# Nanobody substitutions against a Cyanophyceae FAD-binding FR-type domain-containing protein

Target sequence: MQSLDVLRRSPTADYVATVLHSVSLTPTIKAIRLRLDRDDFRFLPGQSVWPKFEQDGRKFSKIYSIASSPSSCPEIELCVSRVGWSSATLQDLAIGQSLPLRGPYGLMTLSELPQRPRLYIAEGSGIAPLKSQIDWLYECGYQYPIWLVQANPETPVHLPYQQHWQRLQQTWGNFHYREAIAQCPETVLARLRLDLATFDIVICAVGERSDQLQETILSLGAKLDQLRSEKFIAF

Starting nanobody, numbered sequentially rather than by an antibody scheme: QVQLQESGGGLVQPGGSLRLSCAASGSISKIARLGWYRQAPGKQRELVAAIFSLGVTNYADSVKGRFTISRDNAKNTVYLQMNSLKPEDTAVYYCTAITLWYYDTYWGQGTQVTVSS

Modelled complex:
């Protein structure tokens, strides 16, 4: 069986999600594990869902990237920074509580097994869609180099999923994890001295930080067509 | 917790075959990788074969073409078919499992394989 035979997206649809597990990753970021009410949900690594909210009679949705591999369906994990009403509402859900959501959505995805080295750069909860891709690549036995550079501008000494990355690096010789705690991620990237022209590069950070990281990568020798980036808006 | 139990080891003549089995039980999270390691006396433990949850297999060069790893998801069991066995394949063989959510690593107790005339 080819690994790609199981990688499909389902049509966008409505689901009811029930909280199975909620843990703090940092003082402001939680991982929230959800079970969807139907087993037909499928997504591509890097996609998101749109939880539905109602506040004071107004209905709205917000985008949250899925932080787990598609193989975990019908369970999915969200990585949520507490920055506004909707993120606080998600973080404050108790185990067993439910919320409606719609998905899958998103275009920054893996739809096939890549055959080039990959560089992932994440800040804060921007790690979510990248973790989805990295965990899926591990399950595929992907053998090209993968580098992950992670920072957290809100609380620089607290990085989400640290043990997850440390354990993965111990079992996956082509996976390289670097933290930007004492140095900014731009400095960490420059010190790696990677031959960036050979890489696919994925950046996920909040607002202007995504642009700044993109400028650094270009200055280090990458070309624009190697870059995929998403600007996260804090809720 | 995952518990791993190996079976199928034993004494075999050079050129012979053995099939090792490893059954996984306990509180099983999704498994990202199953594998076999071996350790000969006085040597370091080395990877022999692995099978990832999406079906890709990986082999040590020394066993390529002679050993085949496979799994039976219904039985939560991984197999190692060992053909054309050589005296240098003599070792204790260990089953391993790595979970998906946290990459926790679990080991079996090992089964002895001895290749001797």
């Amino acid at each position: 069986m080819q690994s790609l035979d199981v990688l499909r997206r389902s049509p966008t649809a409505d689901y009811v999600a029930t909280v199975l597990h909620s843990v703090s990753l940092t003082p402001t970021i939680k991982a929230i594990r959800l079970r969807l009410d139907r087993d037909d949900f499928r997504f591509l690594p890097g996609q998101s869902v749109w939880p539905k909210f109602e506040q004071d009679g107004r209905k709205f949705s917000k985008i949250y990237s899925i932080a787990s591999s598609p193989s975990s369906c019908p369970e999915i994990e969200l990585c949520v920074s507490r920055v506004g009403w909707s993120s606080a509402t998600l973080q404050d859900l108790a185990i067993g509580q439910s919320l409606p959501l719609r998905g899958p959505y998103g275009l920054m995805t893996l739809s096939e097994l890549p055959q080039r080295p990959r560089l992932y750069i994440a800040e804060g909860s921007g790690i979510a869609p990248l973790k989805s891709q990295i965990d899926w690549l591990y399950e595929c036995g992907y053998q090209y180099p993968i580098w992950l550079v992670q920072a957290n501008p809100e609380t620089p000494v607290h990085l989400p999923y640290q043990q997850h990355w440390q354990r993965l690096q111990q079992t996956w010789g082509n996976f390289h994890y670097r933290e930007a705690i004492a140095q900014c991620p731009e400095t960490v990237l420059a010190r790696l001295r990677l031959d960036l022209a050979t890489f696919d590069i994925v950046i996920c950070a909040v607002g202007e930080r995504s642009d700044q990281l993109q400028e650094t990568i270009l200055s280090l020798g990458a070309k624009l067509d190697q870059l995929r980036s998403e600007k996260f808006i804090a809720f | 917790q995952v518990q791993l139990q190996e079976s199928g080891g034993g004494l075999v003549q050079p050129g012979g075959s053995l099939r090792l089995s490893c059954a996984a039980s306990g509180s099983i999270s999704k498994i990202a990788r199953l594998g076999w390691y071996r350790q000969a006396p006085g040597k370091q433990r080395e990877l022999v074969a692995a099978i990832f949850s999406l079906g890709v297999t990986n082999y040590a060069d020394s066993v390529k073409g002679r050993f085949t790893i496979s799994r039976d998801n219904a039985k939560n069991t991984v197999y190692l078919q060992m053909n054309s066995l050589k005296p240098e394949d003599t070792a204790v063989y260990y089953c391993t499992a790595i979970t998906l959510w946290y990459y926790d690593t679990y080991w079996g107790q090992g089964t002895q394989v001895t290749v001797s005339s």

All structures and changes in binding described here were predicted, not measured.

## Valine 56 to leucine, leucine 100 to phenylalanine

With these substitutions, binding was expected to decrease sharply relative to the starting sequence. Binder Val56 had rested against target Cys140, and binder Leu100 against target Glu139. The larger side chains may have crowded these sites, but the mutant could not be placed reliably, and neither change was tested alone.

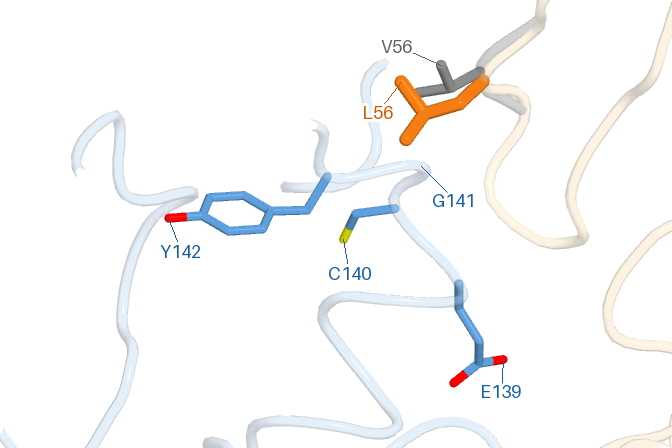
Valine 56 to leucine on the parent's pose near target Glu139 to Tyr142, with the old side chain gray, the new one orange and target residues blue. Only one of the repeated predictions is pictured each time, with dashes for its possible hydrogen bonds; only those that persist from model to model count as bonds in the text.

## Serine 53 to proline

The sequence containing proline 53 was predicted to bind far more loosely. Binder Ser53 had hydrogen-bonded to target Glu139. No dependable pose emerged, but proline cannot donate a hydrogen bond and may also have distorted CDR2.

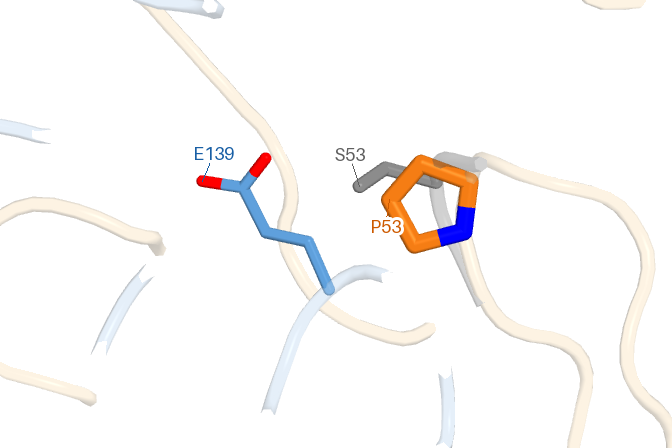
Serine 53 to proline beside target Glu139.

## Leucine 100 to lysine, aspartate 104 to valine

Following these substitutions, the binder was predicted to bind much more strongly, and it became the parent sequence. Binder Leu100 had lain against target Glu139, whereas Lys100 hydrogen-bonded to the backbone and side chain of target Ser71, a residue that binder Lys30 no longer contacted. Binder Val104 only grazed target Arg167, giving up the aspartate's salt bridge. Lysine's long reach and amino group plausibly drove the gain, though the two changes were not separated.

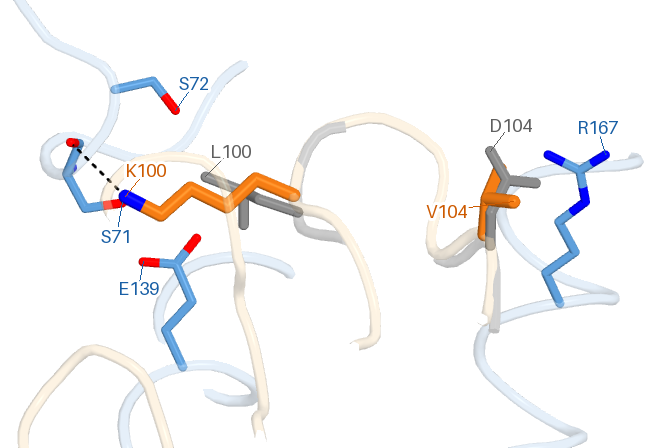
Leucine 100 to lysine and aspartate 104 to valine, with target Ser71, Ser72, Glu139 and Arg167.

## Tryptophan 101 to isoleucine

With isoleucine at 101, binding was expected to fall far below that of the parent sequence. Binder Trp101 had spread across target Arg33, Ser68, Ser72, Glu75 and Glu77, while isoleucine scarcely reached target Arg33. Binder Ser53 and Lys100 also lost hydrogen bonding, suggesting that the broad ring steadied the wider interface.

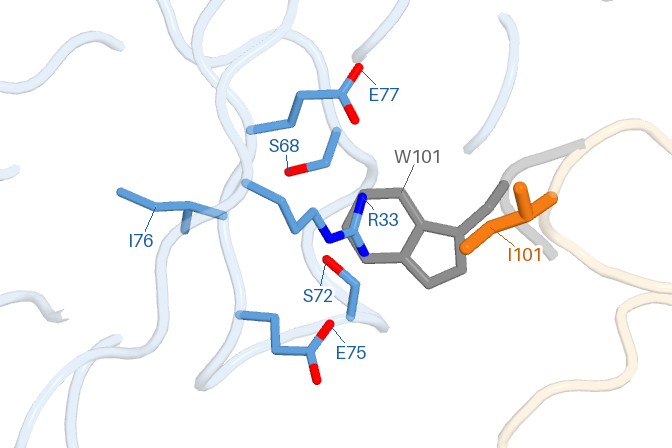
Tryptophan 101 to isoleucine among target Arg33, Ser68, Ser72 and Glu75 to Glu77.

## Isoleucine 28 to leucine, phenylalanine 52 to tyrosine, tyrosine 103 to leucine

This mutant bound more tightly in the prediction and became the parent sequence. Binder residue 28 made no lasting contact in either form. Binder Tyr52 kept the phenylalanine's packing against target Tyr138 and Gly141, but not Glu139. Binder Leu103 lost the tyrosine's hydrogen bond to target Asp135, stayed against Tyr138, His164 and Leu168, and added Arg167. Binder Ser53 and Trp101 also lost interactions, so the contacts did not readily explain the gain.

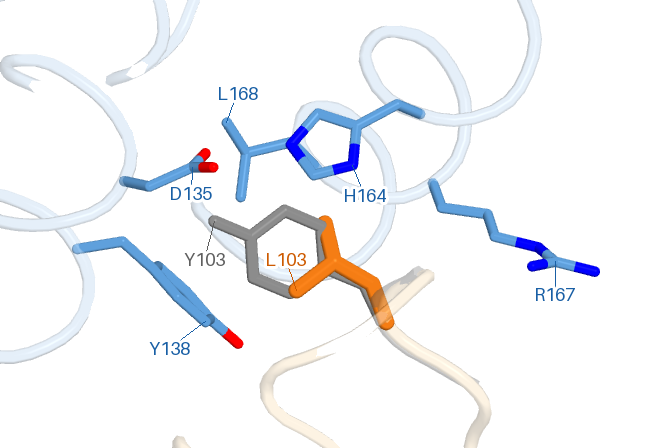
Tyrosine 103 to leucine among target Asp135, Tyr138, His164, Arg167 and Leu168.

## Alanine 32 to proline, tyrosine 52 to histidine, leucine 54 to asparagine

After these substitutions, predicted binding was much weaker, with no reliable pose. Binder Ala32 and Tyr52 had both touched target Tyr138, and binder Leu54 had nestled among target Ser3, Val6, Trp136, Glu139 and Cys140. Polar asparagine probably suited that largely hydrophobic patch poorly, although any of the three could have contributed.

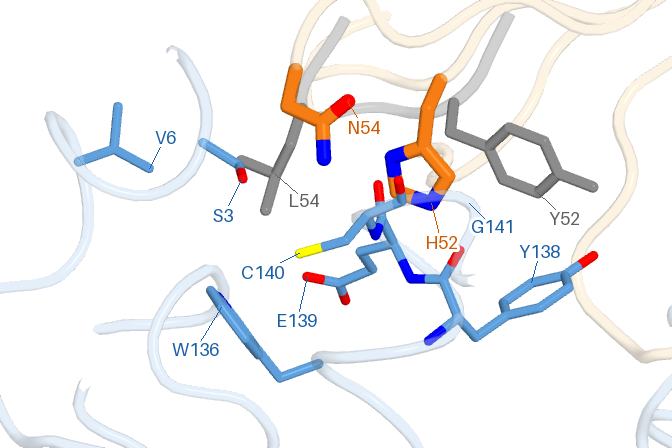
Tyrosine 52 to histidine and leucine 54 to asparagine on the parent's pose, near target Val6, Trp136 and Tyr138 to Gly141.

## Arginine 33 to leucine, tyrosine 52 to glutamate, tyrosine 102 to leucine

Binding of this mutant was expected to decrease greatly, and its placement was uncertain. Binder Arg33 had hydrogen-bonded to the backbone of target Thr171, and the backbone of binder Tyr102 to target Arg167. Among several possible causes, glutamate at 52 removed a packing ring and could have been repelled by target Glu139.

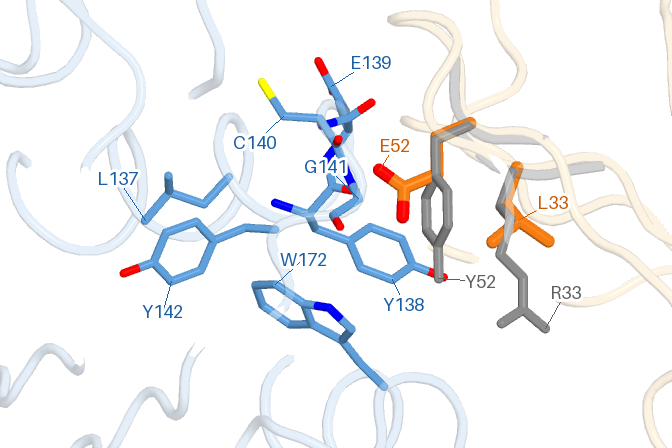
Tyrosine 52 to glutamate and arginine 33 to leucine on the parent's pose, near target Leu137 to Tyr142 and Trp172.

## Isoleucine 98 to glutamate, tyrosine 102 to threonine

The sequence containing this pair was modelled as binding far more loosely. Binder Ile98 had leaned on target Thr171; Glu98 hydrogen-bonded to both Thr171 and target Tyr138. Binder Thr102 retained the backbone bond to target Arg167. The new bonds may not have repaid the cost of stripping water from a charge, or losing the ring at 102 may have dominated.

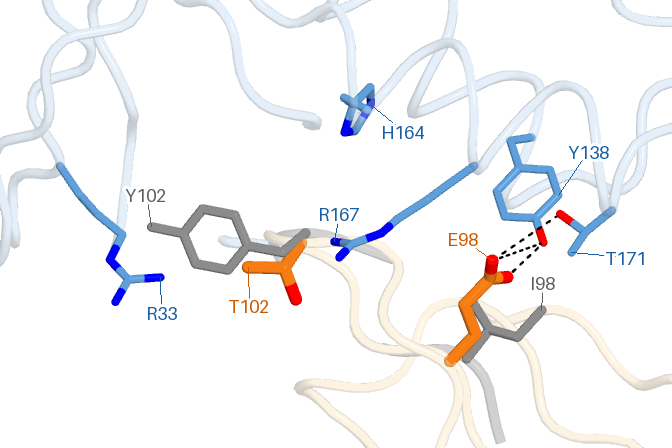
Isoleucine 98 to glutamate and tyrosine 102 to threonine, with target Tyr138, Arg167 and Thr171.

## Tyrosine 102 to isoleucine

Following this single substitution, the binder was predicted to bind much more weakly. Its backbone bond to target Arg167 survived, and binder Trp101 even gained contacts, leaving the loss unexplained. The loop may tolerate beta-branched residues such as isoleucine and threonine poorly here, or may need the ring itself.

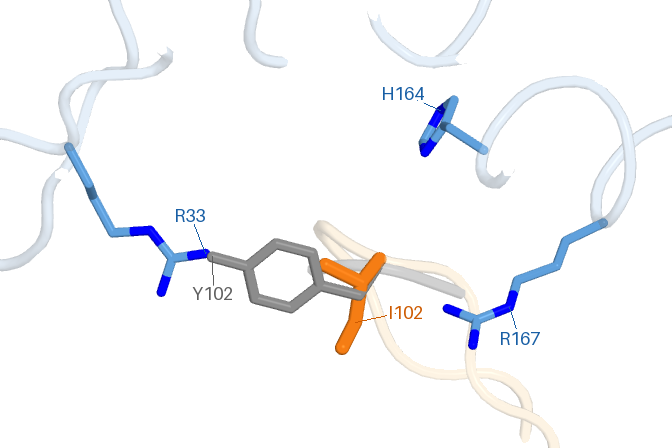
Tyrosine 102 to isoleucine near target Arg33, His164 and Arg167.

## Alanine 32 to glutamine

With glutamine at 32, binding was expected to drop steeply. The methyl group of binder Ala32 had sat against target Tyr138. The mutant had no trustworthy pose, possibly because a longer side chain did not fit.

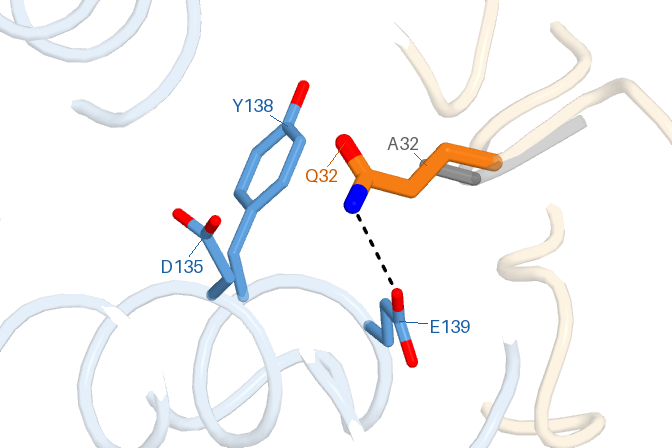
Alanine 32 to glutamine near target Asp135, Tyr138 and Glu139.

## Tyrosine 52 to serine

The serine 52 mutant was computed to bind far more loosely. It traded the ring's packing against target Tyr138 and Gly141 for contact with target Glu139, including a hydrogen bond to its backbone. Binder Leu54 lost its own backbone bond there. A small polar group apparently could not replace the aromatic surface.

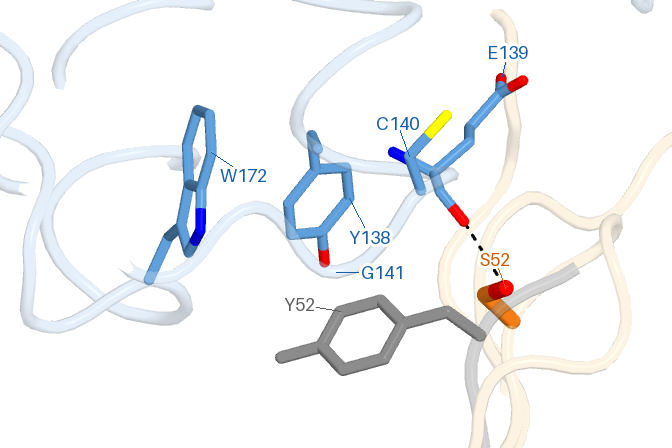
Tyrosine 52 to serine beside target Tyr138 to Gly141 and Trp172.

## Valine 56 to glycine

Following the change to glycine, predicted binding was stronger, and this mutant became the parent sequence. Binder Val56 had pressed against target Cys140, which Gly56 hardly met. Binder Tyr52, however, gained packing against target Glu139 and Cys140, and binder Ser53 formed a backbone-to-backbone hydrogen bond with that glutamate. Removing bulk probably let CDR2 settle closer.

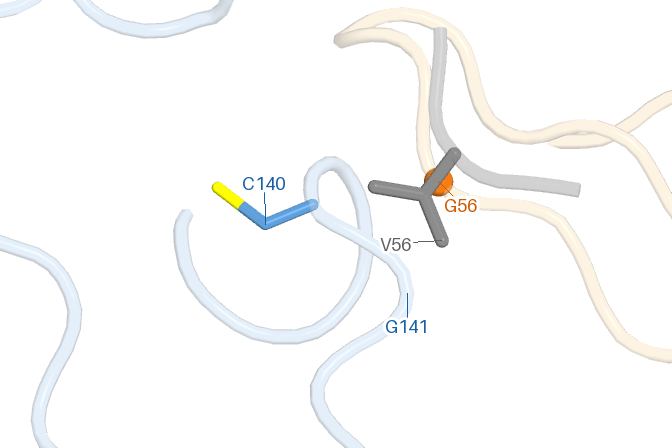
Valine 56 to glycine beside target Cys140 and Gly141.

## Arginine 33 to glycine, leucine 103 to tryptophan

With these substitutions, binding was expected to decrease relative to the parent sequence. Binder Gly33 lost the arginine's hydrogen bond to target Thr171 and most of its contact with Tyr138. Binder Trp103 reached target Asp135 but left Arg167. A new salt bridge between binder Lys100 and target Glu139 apparently did not compensate, and some of the recently gained CDR2 contacts disappeared.

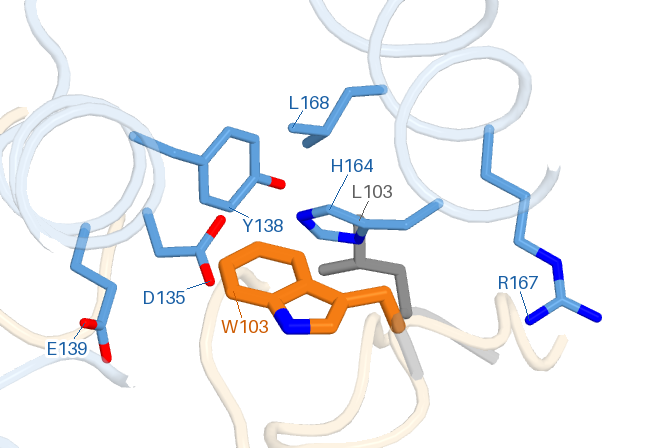
Leucine 103 to tryptophan among target Asp135, Tyr138, His164, Arg167 and Leu168.

## Alanine 32 to leucine, glycine 56 to arginine, leucine 103 to isoleucine

This sequence was predicted to bind much more loosely and could not be positioned with confidence. It added bulk where binder Ala32 had met target Tyr138 and binder Gly56 had skimmed target Cys140, and reshaped the side chain facing target His164 and Leu168. Crowding was a plausible cause, but no substitution was isolated.

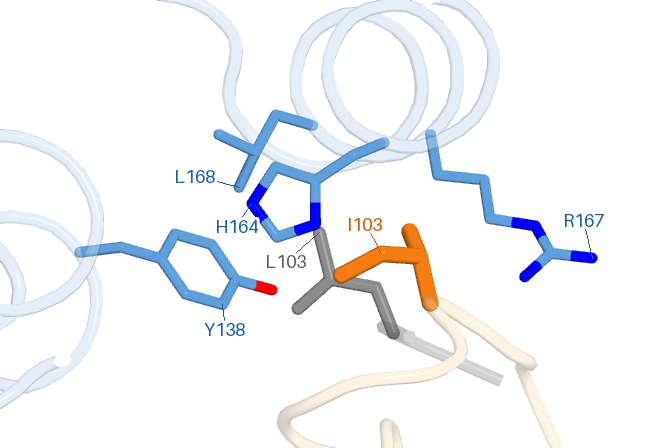
Leucine 103 to isoleucine on the parent's pose, with target Tyr138, His164, Arg167 and Leu168.

## The resulting design and what the predictions favored

The best design carried Leu28, Tyr52, Gly56, Lys100, Leu103 and Val104, and was predicted to bind far more strongly than the start, with a confidently modelled interface.

Final sequence: QVQLQESGGGLVQPGGSLRLSCAASGSLSKIARLGWYRQAPGKQRELVAAIYSLGGTNYADSVKGRFTISRDNAKNTVYLQMNSLKPEDTAVYYCTAITKWYLVTYWGQGTQVTVSS

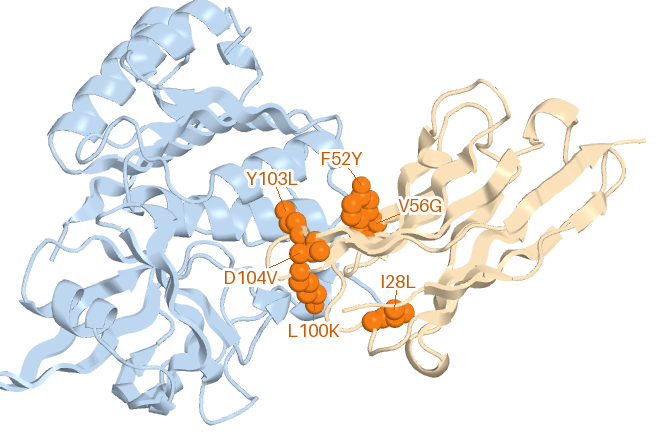
The final complex, with the target pale blue, the binder pale orange and substituted side chains as orange spheres.

Around target Tyr138 to Gly141, the predictions favored a binder with an aromatic ring at 52, serine at 53, hydrophobic leucine at 54 and very small residues at 32 and 56. Near target Ser71 and Ser72, they favored a long hydrogen-bond donor at binder 100 and tryptophan at 101. Binder Tyr102, finally hydrogen-bonded to target His21 and Arg167, and binder Leu103 covered the edge of the target's His164 to Thr171 helical stretch, along with binder Arg33 and Ile98. Support for the choices at 33, 54, 98, 100 and 103 came only from combined substitutions.

The predictions disfavored bulk at binder 32, proline at 53 and loss of the rings at 52, 101 or 102, even where new hydrogen bonds appeared in exchange.